# Side-chain changes in a minibinder against a GIY-YIG nuclease family protein

The target was a GIY-YIG nuclease family protein from Oscillatoriophycideae.

Target sequence: MDNYQRPESLSIQEILGKPLEALGWSSLFQFHPREIDRMPDSLRGVYLIRYRDDPKKLKPFSMLYVGRADRCLKSSLTNQYLGKDNESLPIFVEANPSGVYFQYLCCDDCRQVEAYLIVALDYPLCN

Starting binder sequence: SKVKEVLPVMKRAMGRAKAMVREELERRGASEAEIARAQGEALRAANKYGIDVLRRYLAGAPLDDEAVIERVLELAREVLA

Backbone model:
């Protein structure tokens, strides 16, 4: 069986034309190797790291970080979890690991999309 | 958690900094692009300071809401200078 089908990869033009919540973000996953390791190896795009103190409270997530993966989302998220790419994110993971989540968006133009999202999300705390 | 105590303070401080930058640059006749750039600079500076505040608070230092807000606004004024 040919296994070349991949999630649709959005262009920057498609992203700029839609509200952020309509872009087809992945499900929200706990920011943990168990969830990251389940991702396909070849996806590229951008990712959000989000935070909520108490999952039982109906409060908005805080945005911690926007990142990109020019080659592999799984590798980039793994490096972030290991603290290799950002000195600020580990503080949240150590303080409240169950409150940290990620989701991703497959896209081309990853650098441009990353820059757009940082501004659109009002400069997440760890960026 | 201690994270829960710091994040609302930073959200308030960042909101005030964003407003201060917009009000002053609008007074100067700046474009929306210039305002957005300056707001970004102010928010990046605020975030670096806020992470340091969180790190110190987790290590046992006290959290002083008013001092955090005042320092964030000072950083925004430096961007406007």
């Amino acid at each position: 069986m040919d296994n070349y089908q991949r999630p649709e990869s959005l262009s920057i033009q498609e992203i700029l034309g839609k509200p952020l919540e309509a872009l087809g973000w992945s499900s929200l996953f706990q920011f943990h190797p168990r969830e990251i390791d389940r991702m396909p190896d070849s996806l590229r795009g951008v990712y959000l790291i989000r935070y909520r103190d108490d999952p039982k409270k109906l409060k908005p997530f805080s945005m911690l970080y926007v990142g990109r993966a020019d080659r592999c989302l799984k590798s980039s998220l793994t490096n972030q979890y290991l603290g290799k790419d950002n000195e600020s994110l580990p503080i949240f993971v150590e303080a409240n690991p169950s409150g940290v989540y990620f989701q991703y968006l497959c896209c081309d133009d990853c650098r441009q999309v990353e820059a757009y999202l940082i501004v659109a999300l009002d400069y997440p705390l760890c960026n | 958690s201690k994270v829960k105590e710091v994040l609302p303070v930073m959200k308030r401080a960042m909101g005030r900094a964003k407003a201060m930058v917009r009000e002053e640059l609008e007074r100067r006749g700046a474009s929306e692009a210039e305002i957005a750039r300056a707001q970004g600079e102010a928010l990046r500076a605020a975030n670096k300071y806020g992470i340091d505040v969180l790190r110190r608070y987790l290590a046992g230092a006290p959290l002083d809401d008013e001092a955090v807000i005042e320092r964030v606004l000072e950083l925004a004024r430096e961007v406007l200078a």

Every structure and binding outcome here came from prediction, and none from measurement.

## 1. R55L

Arg55, on the binder's second helix, only grazed target Glu87 and Ile91. Changing it to leucine reduced predicted binding, so the starting design remained the incumbent.

Leu55 packed against target Ile91, and binder Ser1 gained a hydrogen bond to target Tyr51. These contacts may not have made up for removing a positive charge near the target's acidic Glu87.

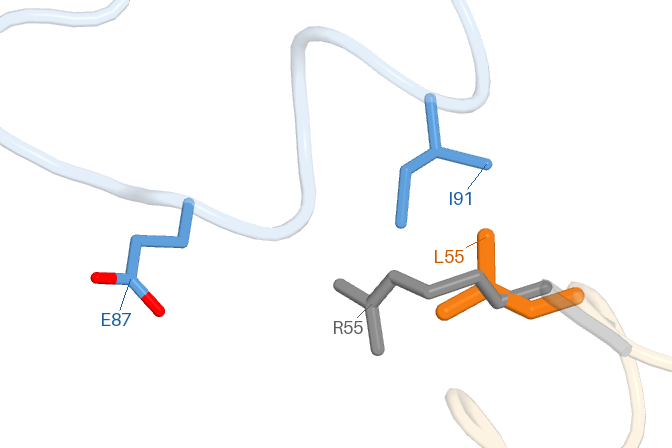
R55L beside target Glu87 and Ile91, with the old side chain in gray, the new one in orange and target residues in blue. Throughout, dashed lines are the polar contacts of just the one model drawn; the description keeps to bonds found in a majority of the models.

## 2. G40V

Valine replaced Gly40, a second-helix residue in marginal contact with target Tyr123. Computed binding went down sharply, and the change was dropped.

The mutant could not be placed reliably on the target. A branched side chain plausibly needed room that was unavailable so close to the tyrosine.

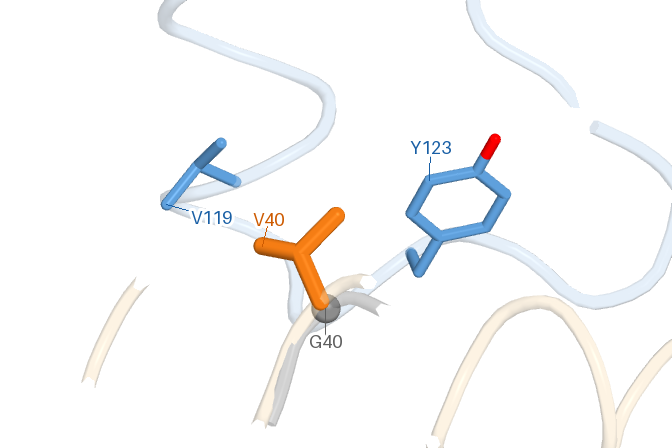
G40V with target Val119 and Tyr123.

## 3. L54A

Binder Leu54, which rested against target Ile91 and Phe92 from the second helix, was shortened to alanine. The modelled interaction got much weaker, and the incumbent kept its leucine.

No dependable bound arrangement emerged. Alanine's methyl group probably could not reproduce the fit of leucine against this hydrophobic patch on a target helix.

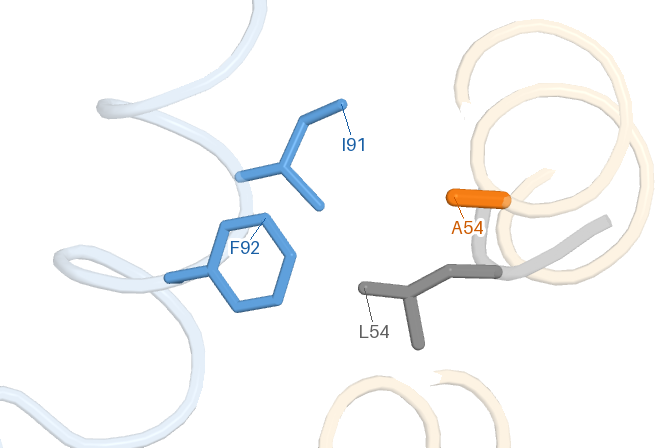
L54A with target Ile91 and Phe92.

## 4. I51M

This mutant had methionine in place of Ile51, which lay against target Ser88 and Phe92 one turn earlier on the same binder helix. Predicted binding was reduced, and isoleucine stayed.

Met51 packed against the same residues, so the contacts alone did not explain the loss. A flexible methionine may have filled the site less snugly than the more rigid, branched isoleucine.

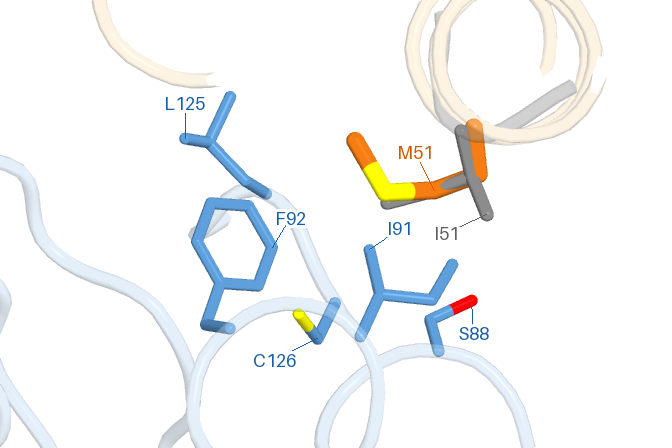
I51M among target Ser88, Ile91, Phe92, Leu125 and Cys126.

## 5. K4M

On the binder's first helix, Lys4 touched target Asp53 and sat near the like charge of target Lys57. With methionine there, computed binding went up, and the mutant became the incumbent.

Met4 kept the contact with Asp53 and also reached target Tyr51, while binder Met10 settled against target Leu125. The gain likely came from relieving charge repulsion, adding nonpolar contact with the tyrosine ring, or both.

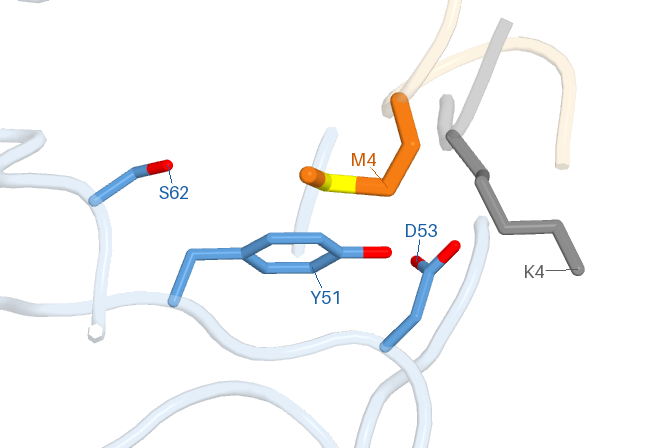
K4M with target Tyr51, Asp53 and Ser62.

## 6. L43F

Leu43, on the binder's second helix, leaned on Tyr123 in a target loop and was changed to phenylalanine. The modelled interaction got stronger, so L43F was carried forward with K4M.

Phe43 covered target Asp122 as well as Tyr123, although binder Met10 lost its contact with target Leu125. The flat phenyl ring seemed to match this stretch of loop better than leucine had.

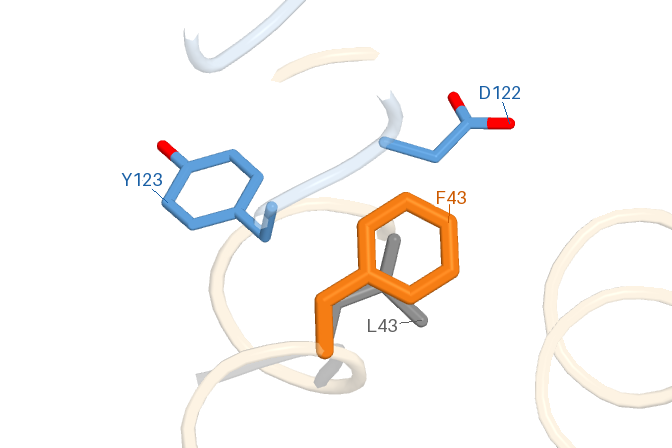
L43F with target Asp122 and Tyr123.

## 7. N47Y

Tyrosine was substituted for Asn47, a second-helix residue that hydrogen-bonded to the backbone of target Tyr123 and Pro124 and packed against target Leu125. Predicted binding was greatly reduced, and the incumbent stood.

The prediction gave no trustworthy placement for the mutant. Asparagine's small amide can pair with a backbone at close range, and a bulky ring probably both broke those bonds and crowded the loop.

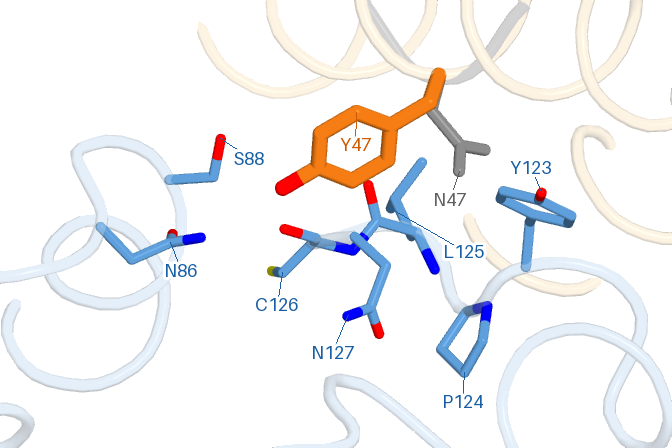
N47Y laid onto the earlier design's pose, with target residues including Ser88, Tyr123, Pro124 and Leu125.

## 8. G50F

Gly50 of the binder's second helix, which just brushed target Leu125, became phenylalanine. Computed binding fell steeply, and glycine was retained.

Phe50 found no stable partner on the target, and the contacts around the first helix shifted. Binder Met4 traded target Tyr51 for Pro55, and binder Lys11 gained a salt bridge to target Asp53 and a hydrogen bond to Ser62. Binder Ser1 lost a hydrogen bond to Asp53, and binder Leu7 left target Phe92. The ring may have disturbed how the helices sat together on the target.

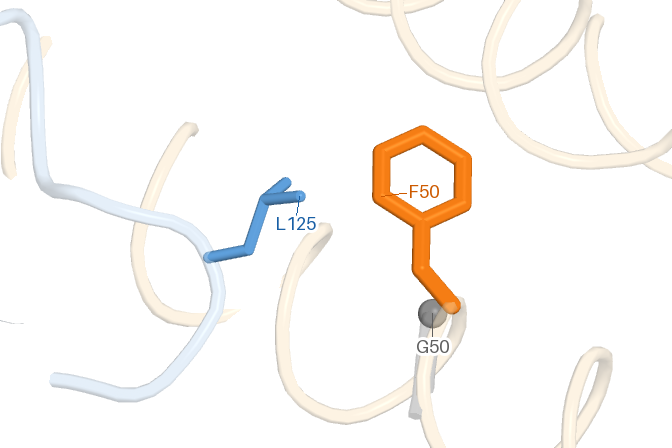
G50F with target Leu125.

## 9. L54M

Binder Leu54, the partner of target Ile91 and Phe92, was changed this time to methionine. The result was a far weaker modelled interaction, and the change was discarded.

As with alanine, the binder's position on the target was uncertain. Methionine is hydrophobic and close to leucine in size, which suggested that the patch depended on leucine's particular branched shape.

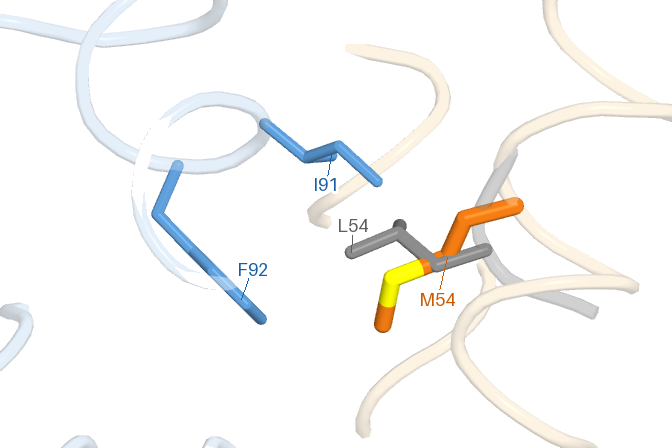
L54M with target Ile91 and Phe92.

## 10. R44F

In the incumbent, Arg44 on the second helix lay against target Tyr123 and hydrogen-bonded to it. Phenylalanine at this position lowered computed binding, so arginine was kept.

Phe44 made only glancing contact with target Asn127 and no longer engaged the tyrosine. Arginine's long reach and polar tip apparently provided something that a rigid, nonpolar ring could not.

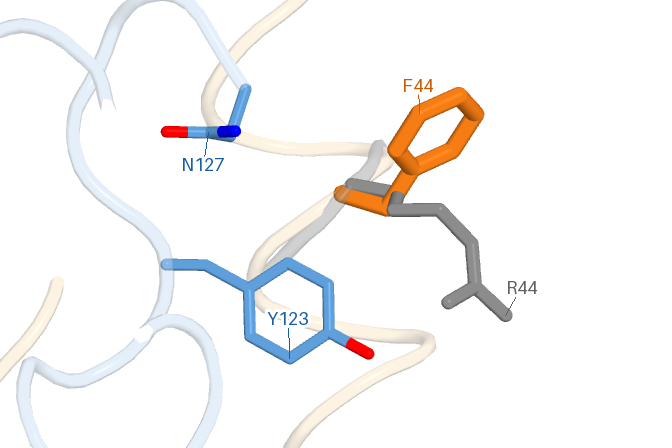
R44F with target Tyr123 and Asn127.

## 11. F43W

Binder Phe43, in contact with target Asp122 and Tyr123, was enlarged to tryptophan. Predicted binding dropped by a wide margin, leaving the incumbent in place.

Trp43 held on to Tyr123 alone. Binder Lys18 stopped packing against Asp122, and binder Arg44 lost its hydrogen bond to Tyr123. A new hydrogen bond from binder Asn47 to the backbone of target Leu125, and packing of binder Ile51 against target Phe92, did not compensate. The indole was perhaps too large to sit here without unsettling its neighbours.

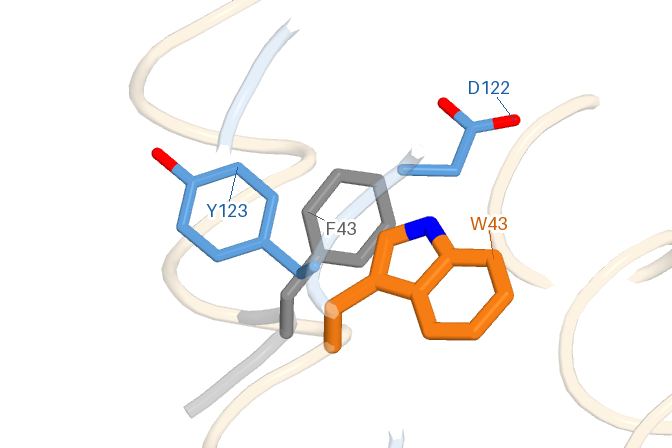
F43W with target Asp122 and Tyr123.

## 12. K18N

Asparagine replaced Lys18, which extended from the binder's first helix to pack against target Asp122 and form a salt bridge with it. The modelled interaction weakened greatly, and lysine stayed.

Asn18 had no lasting contact with the target. Being shorter and neutral, it presumably lacked both the reach and the charge to engage the aspartate.

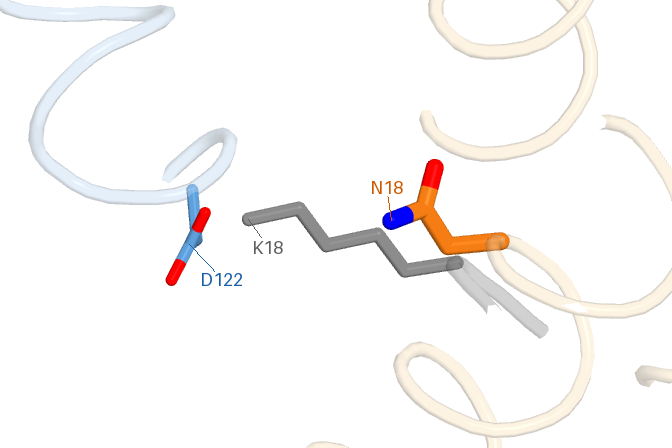
K18N with target Asp122.

## 13. M14K

Met14, a first-helix residue that only skimmed target Asp122 and Tyr123, was changed to lysine. Predicted binding improved, and M14K joined K4M and L43F in the incumbent.

Lys14 hydrogen-bonded to the backbone of Asp122 and Tyr123, and binder Met10 regained its contact with target Leu125. Lysine's ammonium group can donate hydrogen bonds to exposed loop carbonyls, which methionine's side chain cannot do. The nearby acidic aspartate may also have favored a positive charge.

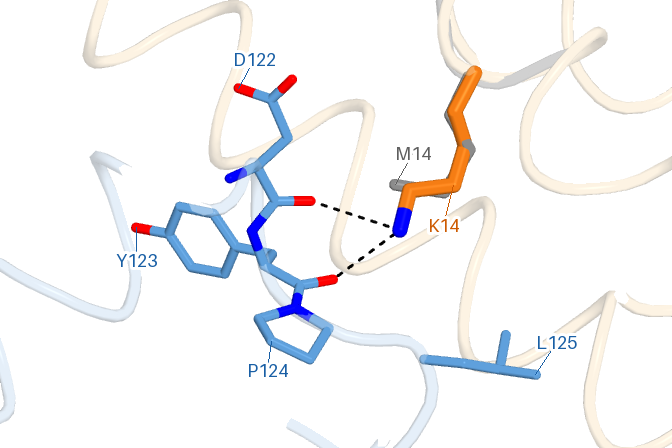
M14K with target Asp122, Tyr123, Pro124 and Leu125.

## 14. V3W

Near the start of the binder's first helix, Val3 nestled against target Tyr51 and Phe92. When it became tryptophan, computed binding went down heavily, and the mutant was set aside.

Trp3 hydrogen-bonded to Tyr51, but its packing moved to target Ala95 and Asn96. Binder Ser1 lost a hydrogen bond to target Asp53, and binder Leu58 lost contact with Ala95. The large ring probably did not fit valine's niche and intruded on the surface that Leu58 had used.

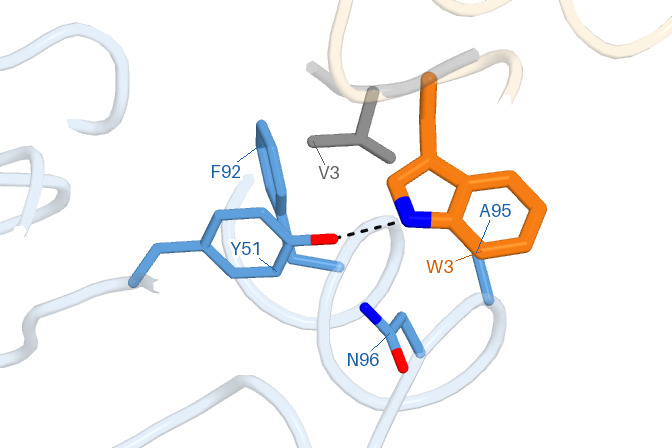
V3W with target Tyr51, Phe92, Ala95 and Asn96.

## 15. F43W with Lys14 present

Tryptophan again replaced binder Phe43, which still lay against target Asp122 and Tyr123, now in an incumbent carrying M14K. The modelled interaction got much weaker, and phenylalanine was retained.

This time Trp43 touched both target residues. However, binder Lys14 lost its hydrogen bond to the Asp122 backbone, binder Lys18 no longer packed against that residue, and binder Met10 came away from target Leu125. In both backgrounds tryptophan cost neighbouring contacts, consistent with a size limit at this position.

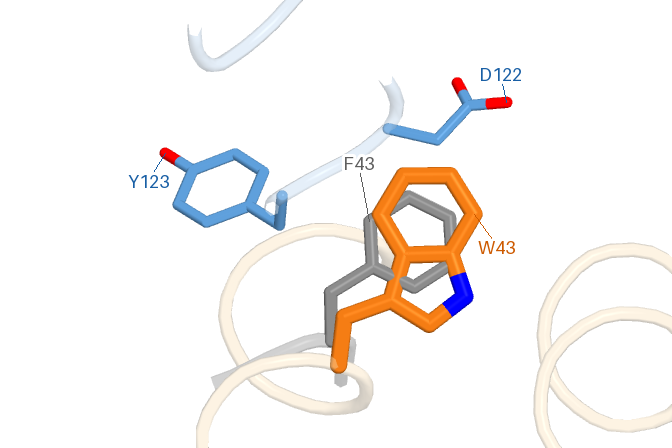
F43W beside target Asp122 and Tyr123.

## 16. M10W

Met10, which contacted target Leu125 from the binder's first helix, was changed to tryptophan. Predicted binding was essentially unchanged, so the incumbent was not replaced.

Trp10 reached target Phe92 as well as Leu125, and binder Lys11 gained a hydrogen bond to target Ser62. Meanwhile, binder Ser1 lost a hydrogen bond to target Asp53, and binder Ile51 lost contact with Leu125. The gains and losses may have roughly cancelled.

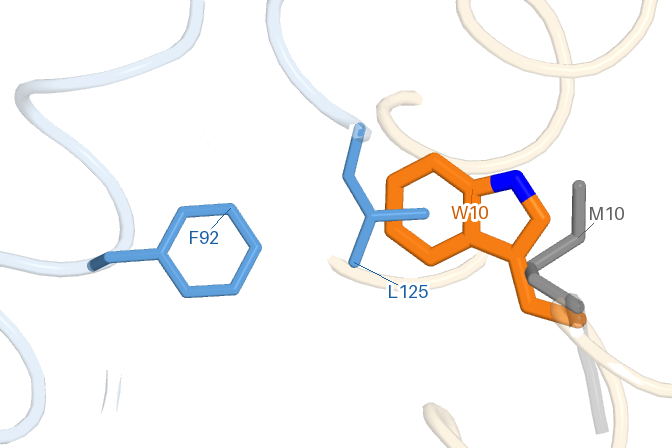
M10W with target Phe92 and Leu125.

## The final design

The best design carried K4M, L43F and M14K. Its predicted binding was much improved over the start, and its interface was modelled with confidence.

Final binder sequence: SKVMEVLPVMKRAKGRAKAMVREELERRGASEAEIARAQGEAFRAANKYGIDVLRRYLAGAPLDDEAVIERVLELAREVLA

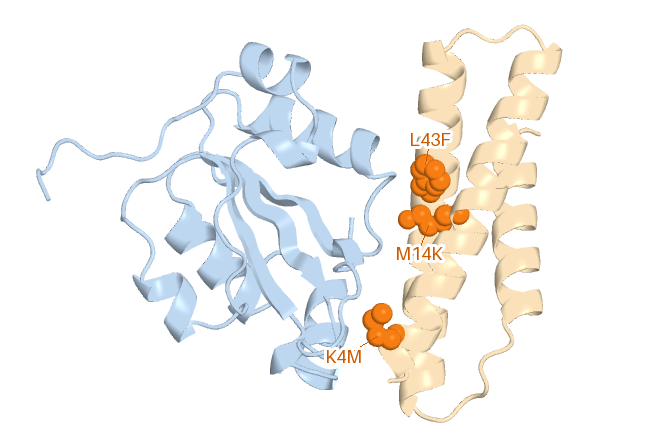
The whole final complex, with the target in pale blue, the binder in pale orange and the side chains that differ from the start as orange spheres.

## What this target wants from a binder

The predictions favored closely fitting nonpolar side chains over target Tyr51, Ile91, Phe92 and Ala95. Binder Val3, Ile51 and Leu54 were preferred to every replacement tried, and position 4, near target Lys57, did better with neutral methionine than with lysine. Binder Leu7 and Leu58 also covered this surface, and Ser1 hydrogen-bonded to target Asp53, but those positions were never varied.

Along the target loop from Asp122 to Leu125, the predictions favored a phenyl ring at binder position 43 surrounded by polar partners. On the binder, these were Asn47 and Lys14 for the loop's backbone, Lys18 for the charge of Asp122, and Arg44 against Tyr123. Binder position 10 accepted methionine or tryptophan about equally.

Computed binding suffered when bulk was added at binder Gly40, Gly50 or Asn47, when tryptophan occupied position 3 or 43, and when Lys18, Arg44 or Arg55 gave way to the neutral residues tried. Overall, the predictions favored changes that added packing or backbone hydrogen bonds while leaving the main neighbouring contacts intact.